Q: The target is a DNA-binding protein from Ruthenibacterium, possibly one domain of it: MELTSGQARYLLAVYHLGLGARGVRCADIARMLDVTRPSVVKMLSFFSQRCLIARERYGKVYLTDTGCLLARCYARRLEKVERMLAAELALTREEAQLAACALLDVLPERCFTQGEVPSA

The starting nanobody, numbered sequentially along its chain, is: QVQLVESGGGVVQTGDSLMLSCTVSGHISRNALLGWFRQTPRKQREFVAAIYRVVDIAIYGNSVKGRFTVSRDNAKNMVYLRMNSLKPEDTAVYFCAVFLGLLYPRLEPSEVDYWGQGTQVTVSS

The two are predicted to dock like this:
């Protein structure tokens, strides 16, 4: 399953905020990504249709097992590209992450599968 | 350039409470995690707690969960660690830490972007 760089950014936000909370609120995702709540609602609907999230009471969401596997896959891909960019371009971590995120859906998939187990 | 200065360490008794403060100077991103590590002389630095800069979600190490509370005051550029029910095993140098990142902070010392100088906390039995 392939996400755009924008979609992956939202999925990873749900994943990371879920490290500190039982269920993640739409408002917290919007604040983290600096986007509107309607944009978050639209993205969560897309993820729900693909069985990547489940809803909890009072507007909270969490990743399904499939959603968690996909989020970890994209986290590993971002880390790989980020480390390369930081090493070669002397970027700050934030700069390297932004650049790496922009590259995710334009790099061929073979960049991410060499020497690693493909995502389950 | 980001600088972190801790304060509030000291010597206390078992069962006491103590609050550490960290002044954050310089510019940090919206997505930063602000938090605390601790270190004893013969061990690696251990994650204690962190809080997101822009949302009220905190992450705690298992050994301190339920006893410690991390908080922040963005208007004052401060991060706090309230330590309740202190035990002798909490004795350590406590370091303020900042993780910069948008999407996937790992809570390990090698992933910390800025460290404070540390403040000693000693808990007497």

A: All structures and binding changes here come from a computer's prediction for each variant, not from measurement.

Q: What does lysine in place of the binder's Leu103, in CDR3, do?

A: It is predicted to weaken binding. Leucine packs against the target's Arg9, Leu12, Leu78 and Cys101, with a backbone hydrogen bond to His16. Lysine loses all this and sits near the target's Arg93, where like charges probably repel.

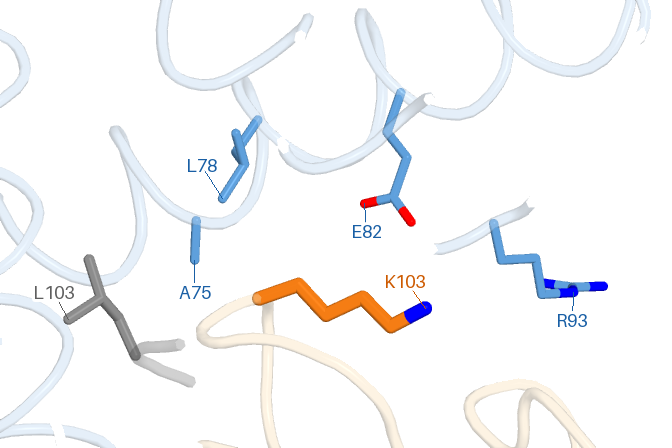
Lysine in place of Leu103 (old side chain gray, new orange) near the target's Leu78, Glu82 and Arg93 (blue), with the old binder overlaid on the new pose. Here and below, any dashes link polar atoms that lie close in one sampled model; a bond that most other predictions lack is treated as absent in the text.

Q: What about leucine in place of Ile57 and threonine in place of Ala58 in CDR2, with phenylalanine in place of Leu100 in CDR3?

A: This candidate comes out behind in the prediction. Leu57 keeps isoleucine's contacts with the target's Leu17 and Ala21 but loses Gly20 and Asp28. Binder positions 58 and 100 only graze the target either way. Lost packing may matter, though no mutation is isolated.

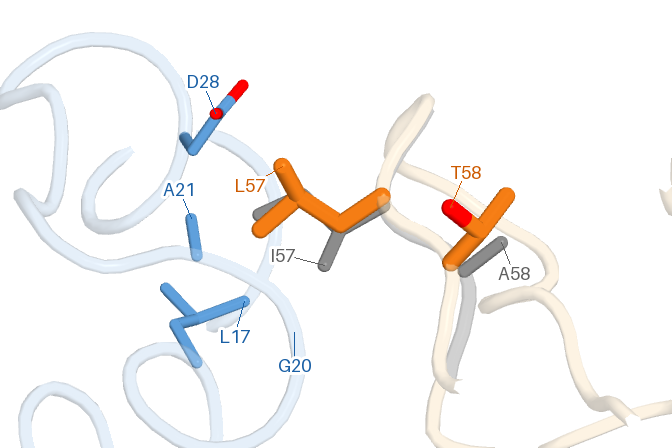
Leucine in place of Ile57 and threonine in place of Ala58, with the target's Leu17, Gly20, Ala21 and Asp28.

Q: And lysine in place of Pro105, in CDR3?

A: Predicted binding is essentially unchanged. Proline's packing on the target's His16 gives way to a backbone hydrogen bond, and the binder's Tyr52 gains contacts with that histidine. These may offset lysine's nearness to the target's Arg93. The working design keeps proline.

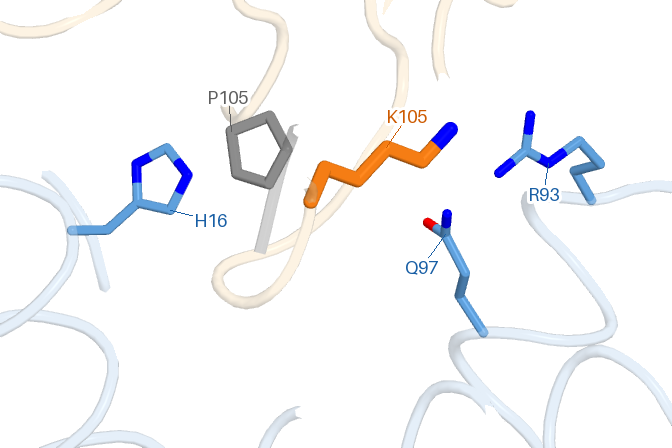
Lysine in place of Pro105, with the target's His16, Arg93 and Gln97.

Q: How does the binder fare with leucine in place of Val55, glutamine in place of Ile57 and serine in place of Leu103?

A: Predicted binding is weaker. The pose shifts, and although Leu55 preserves valine's packing on the target's Asp28 and Arg31, polar Gln57 and Ser103 hardly reach the target. Giving up two well-packed hydrophobic side chains is a plausible cause, but their effects cannot be separated.

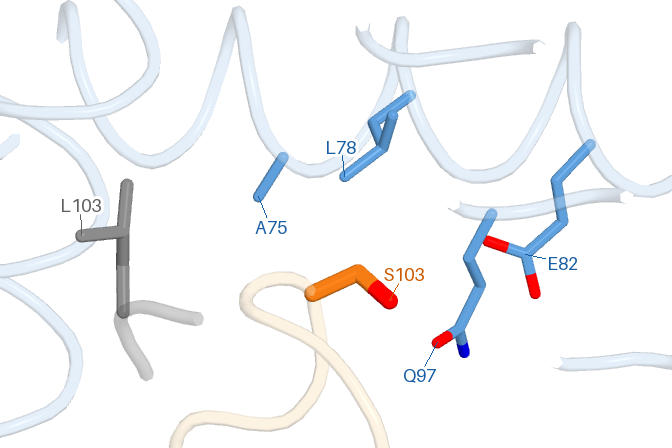
Serine in place of Leu103 near the target's Ala75, Leu78 and Glu82, with the old binder overlaid on the new pose.

Q: What happens with histidine in place of Tyr52, in CDR2?

A: Predicted binding is reduced. Tyrosine hydrogen-bonds to the backbone of the target's His16 and packs on Leu17 and Met32. Histidine merely brushes His16 and Met32, so its smaller, more polar ring seems to cover this patch poorly.

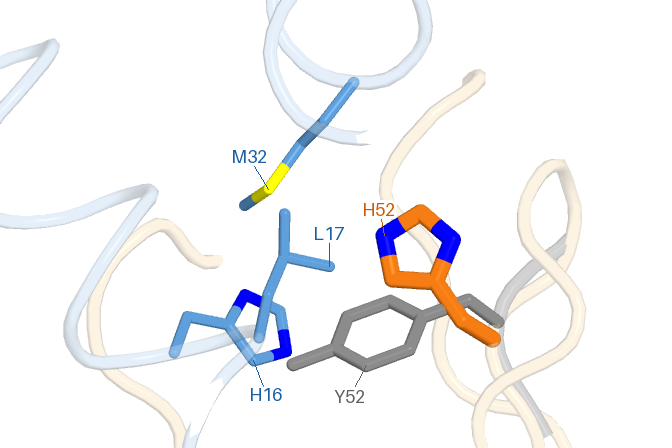
Histidine in place of Tyr52, with the target's His16, Leu17 and Met32.

Q: And valine in place of Tyr52?

A: It falls far behind in the prediction, with no reliable binding arrangement from which to read contacts. Valine is hydrophobic, but probably too short to span the target's Leu17 and Met32 as tyrosine does.

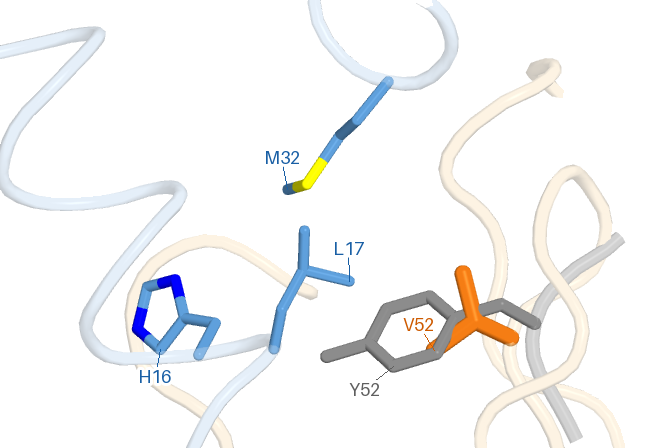
Valine in place of Tyr52, with the target's His16, Leu17 and Met32.

Q: And phenylalanine in place of Tyr52?

A: Predicted binding is stronger, and this becomes the working design. The hydrogen bond goes, but the ring packs on the target's His16 as well as Leu17 and Met32. The pose shifts, bringing the binder's Val54 against Met32, while its Leu102 loses contacts with the target's Gln97 and Leu98. A large nonpolar ring apparently matters more here than the hydroxyl.

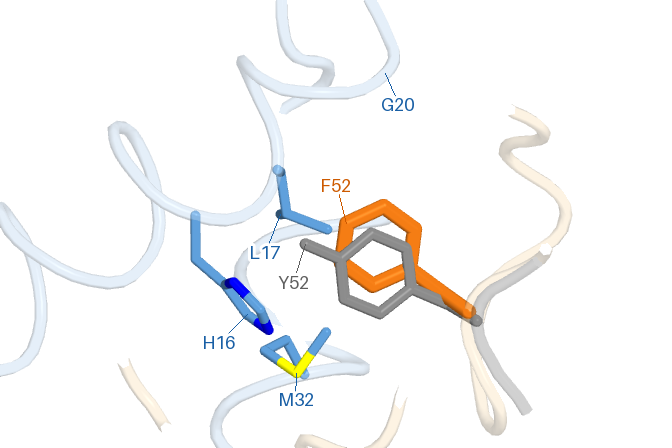
Phenylalanine in place of Tyr52, with the target's His16, Leu17, Gly20 and Met32.

Q: With Phe52 kept, what comes of phenylalanine in place of Leu33, arginine in place of Val54 and arginine in place of Gly101, one in each CDR?

A: Predicted binding is much weaker. Each makes a new contact: Phe33 packs on the target's His16 and Met32, Arg54 trades packing for a hydrogen bond to Met32's backbone, and Arg101 lies against Gln97. But the pose moves, the binder's Arg30 releases the target's Arg31 and Asp34, and Phe52 leaves His16. Together, the bulkier residues may displace more valuable contacts.

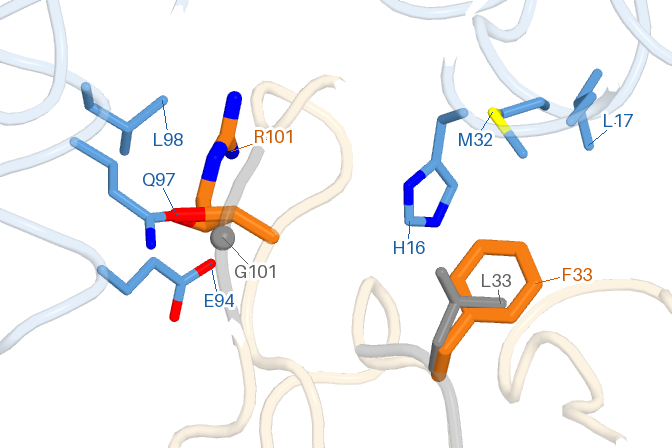
Arginine in place of Gly101 and phenylalanine in place of Leu33 near the target's His16, Met32 and Gln97, with the old binder overlaid on the new pose.

Q: What about glycine in place of Arg106, in CDR3?

A: Predicted binding is about the same. Arginine forms a salt bridge with the target's Glu79 in the starting design, but has no stable contact in the working design, so there is presumably little to lose. Glycine has none either, and is not adopted here.

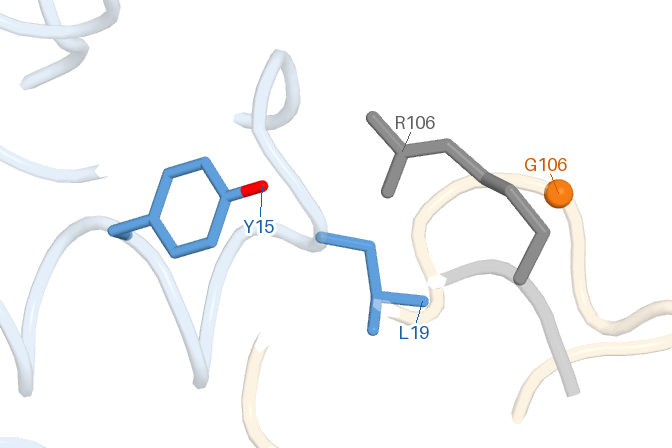
Glycine in place of Arg106, with the target's Tyr15 and Leu19.

Q: And valine in place of Leu103?

A: The prediction puts it level with the working design, which stands. In the current pose, leucine packs only on the target's Ala75. Valine keeps that contact and adds Tyr15, so a smaller hydrophobic residue seems sufficient.

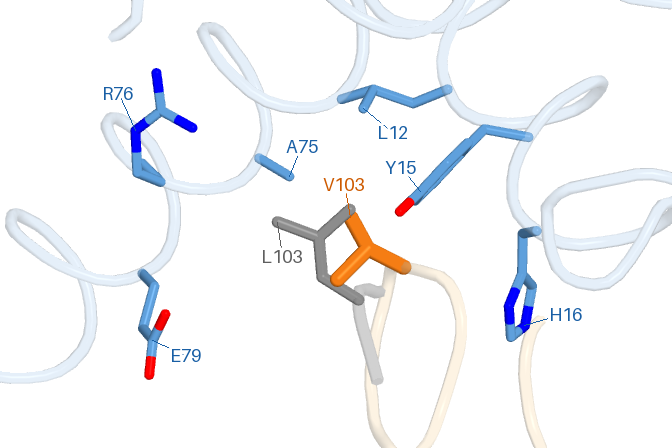
Valine in place of Leu103, with the target's Tyr15, His16 and Ala75.

Q: What follows from valine in place of Ile28 in CDR1, aspartate in place of Val54 and isoleucine in place of Tyr104 in CDR3?

A: Together they are predicted to weaken binding. Position 28 hardly participates, and binder position 104 switches from the target's Leu19 to His16. Asp54 loses valine's packing on the target's Arg31 and Met32, and the binder's Phe52 also leaves Met32. A charge beside this nonpolar patch may be the cost, though it is not isolated.

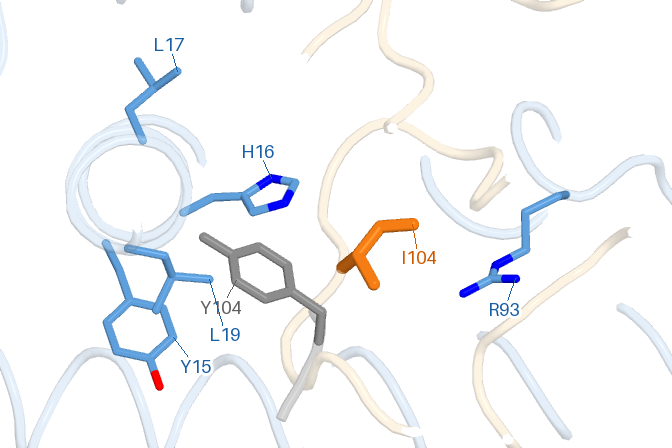
Isoleucine in place of Tyr104, with the target's Tyr15, His16 and Leu19.

Q: And glycine in place of Asn31 in CDR1, tyrosine in place of Gly101 and histidine in place of Tyr104?

A: Predicted binding holds steady, and none is kept. The target's His16 loses its hydrogen bond with the binder's Asn31 and its packing with Phe52. Meanwhile Tyr101 gains the target's Gln97, and His104 rests on Ala75 instead of Leu19. Gains and losses may cancel.

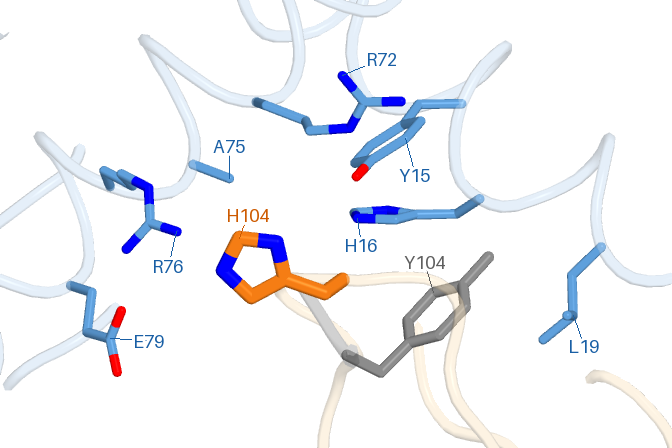
Histidine in place of Tyr104, with the target's Tyr15, Leu19 and Ala75.

Q: What about glutamate in place of Val55 and threonine in place of Ile59, both in CDR2, with phenylalanine in place of Tyr104?

A: Predicted binding is sharply reduced, and no dependable pose emerges. In the working design, Val55 packs on the target's Asp28 and Arg31, while Ile59 and Tyr104 meet its Leu19. Glutamate might repel Asp28 and threonine offers less nonpolar surface, but there are no new contacts to confirm either idea.

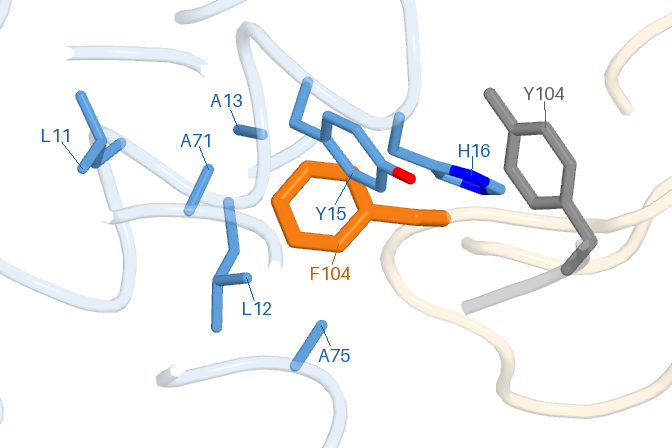
Phenylalanine in place of Tyr104 near the target's Tyr15, His16 and Ala75, with the variant overlaid on the earlier design's pose.

Q: How about histidine in place of Asn31, histidine in place of Gly101 and leucine in place of Tyr104?

A: The candidate comes out behind in the prediction. His31 retains the backbone hydrogen bond to the target's His16 and adds Met32, His101 hydrogen-bonds to Arg93, and Leu104 loses Leu19. With contacts mostly gained, they do not readily explain the decline.

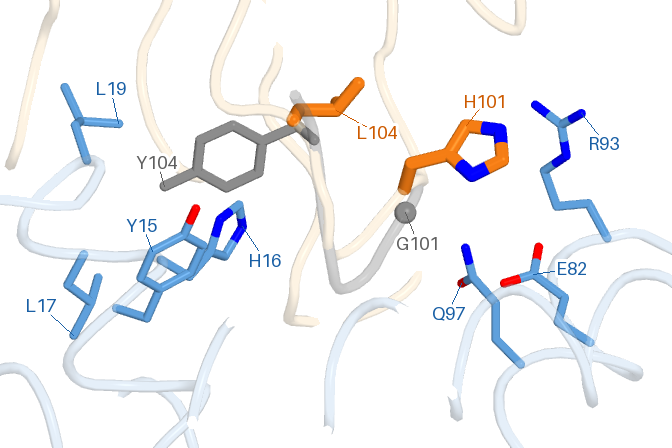
Leucine in place of Tyr104 and histidine in place of Gly101, with the target's His16, Leu19 and Arg93.

Q: And lysine in place of Leu102, in CDR3?

A: Predicted binding is weaker. Leucine packs on the target's Leu78 and makes a backbone hydrogen bond to His16. Lysine gives up both and lies against the target's Arg93, probably exchanging a hydrophobic contact for repulsion.

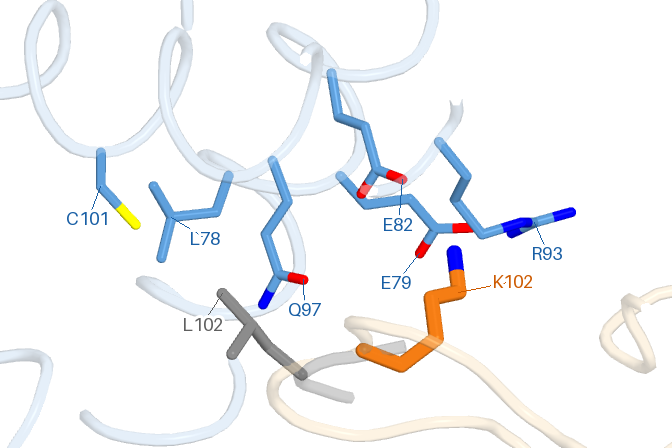
Lysine in place of Leu102, with the target's Leu78, Glu82 and Arg93.

Q: What about valine in place of Leu103, threonine in place of Tyr104 and glycine in place of Arg106?

A: Predicted binding is improved, and all three enter the working design. Val103 keeps the target's Ala75, Thr104 only skims Leu19, where tyrosine packs, and Gly106 makes no stable contact. The binder's Leu100 gains packing on the target's Arg93. Smaller side chains may let CDR3 settle better. The valine and glycine are each neutral alone, but threonine is never isolated, so the credit belongs to the combination.

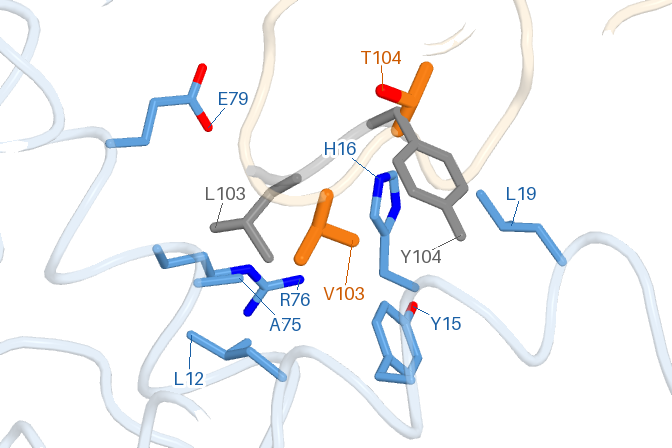
Threonine in place of Tyr104 and valine in place of Leu103, with the target's Tyr15, Leu19 and Ala75.

Q: Which design is best overall?

A: That last candidate, carrying Phe52, Val103, Thr104 and Gly106. It comes out ahead of the start in the prediction, with a confidently modelled interface: QVQLVESGGGVVQTGDSLMLSCTVSGHISRNALLGWFRQTPRKQREFVAAIFRVVDIAIYGNSVKGRFTVSRDNAKNMVYLRMNSLKPEDTAVYFCAVFLGLVTPGLEPSEVDYWGQGTQVTVSS

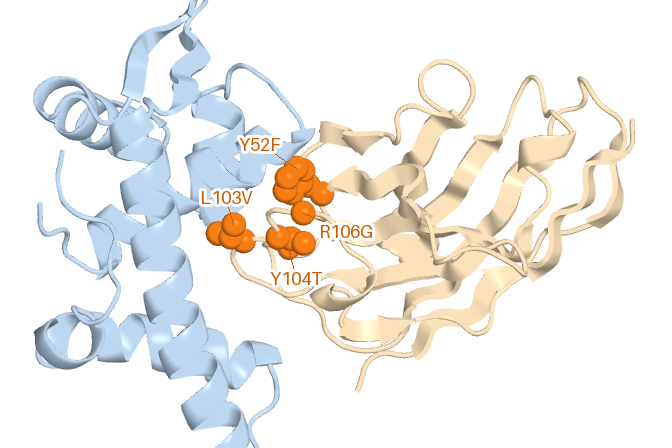
The whole final complex, with the target pale blue, the binder pale orange and side chains that differ from the start as orange spheres.

Q: What does this target want from a binder?

A: The predictions favor a large nonpolar ring at binder position 52, covering the target's His16, Leu17 and Met32. Around it they appear to favor hydrophobic residues at 54, 55, 57 and 59, against the target's Met32, Arg31, Asp28, Gly20 and Leu19, although that evidence comes from combined mutations.

In CDR1, Arg30 holds the target's Arg31 and Asp34, and Asn31 and Leu33 meet His16. In CDR3, Leu100 and Asp113 engage the target's Arg93, the latter through a salt bridge. The predictions favor leucine over lysine at 102, and smaller residues together at 103, 104 and 106, with 103 remaining hydrophobic.

They disfavor histidine or valine at 52, lysine at 102 or 103 near the target's Arg93 and, less certainly, charged or polar replacements in CDR2's hydrophobic stretch.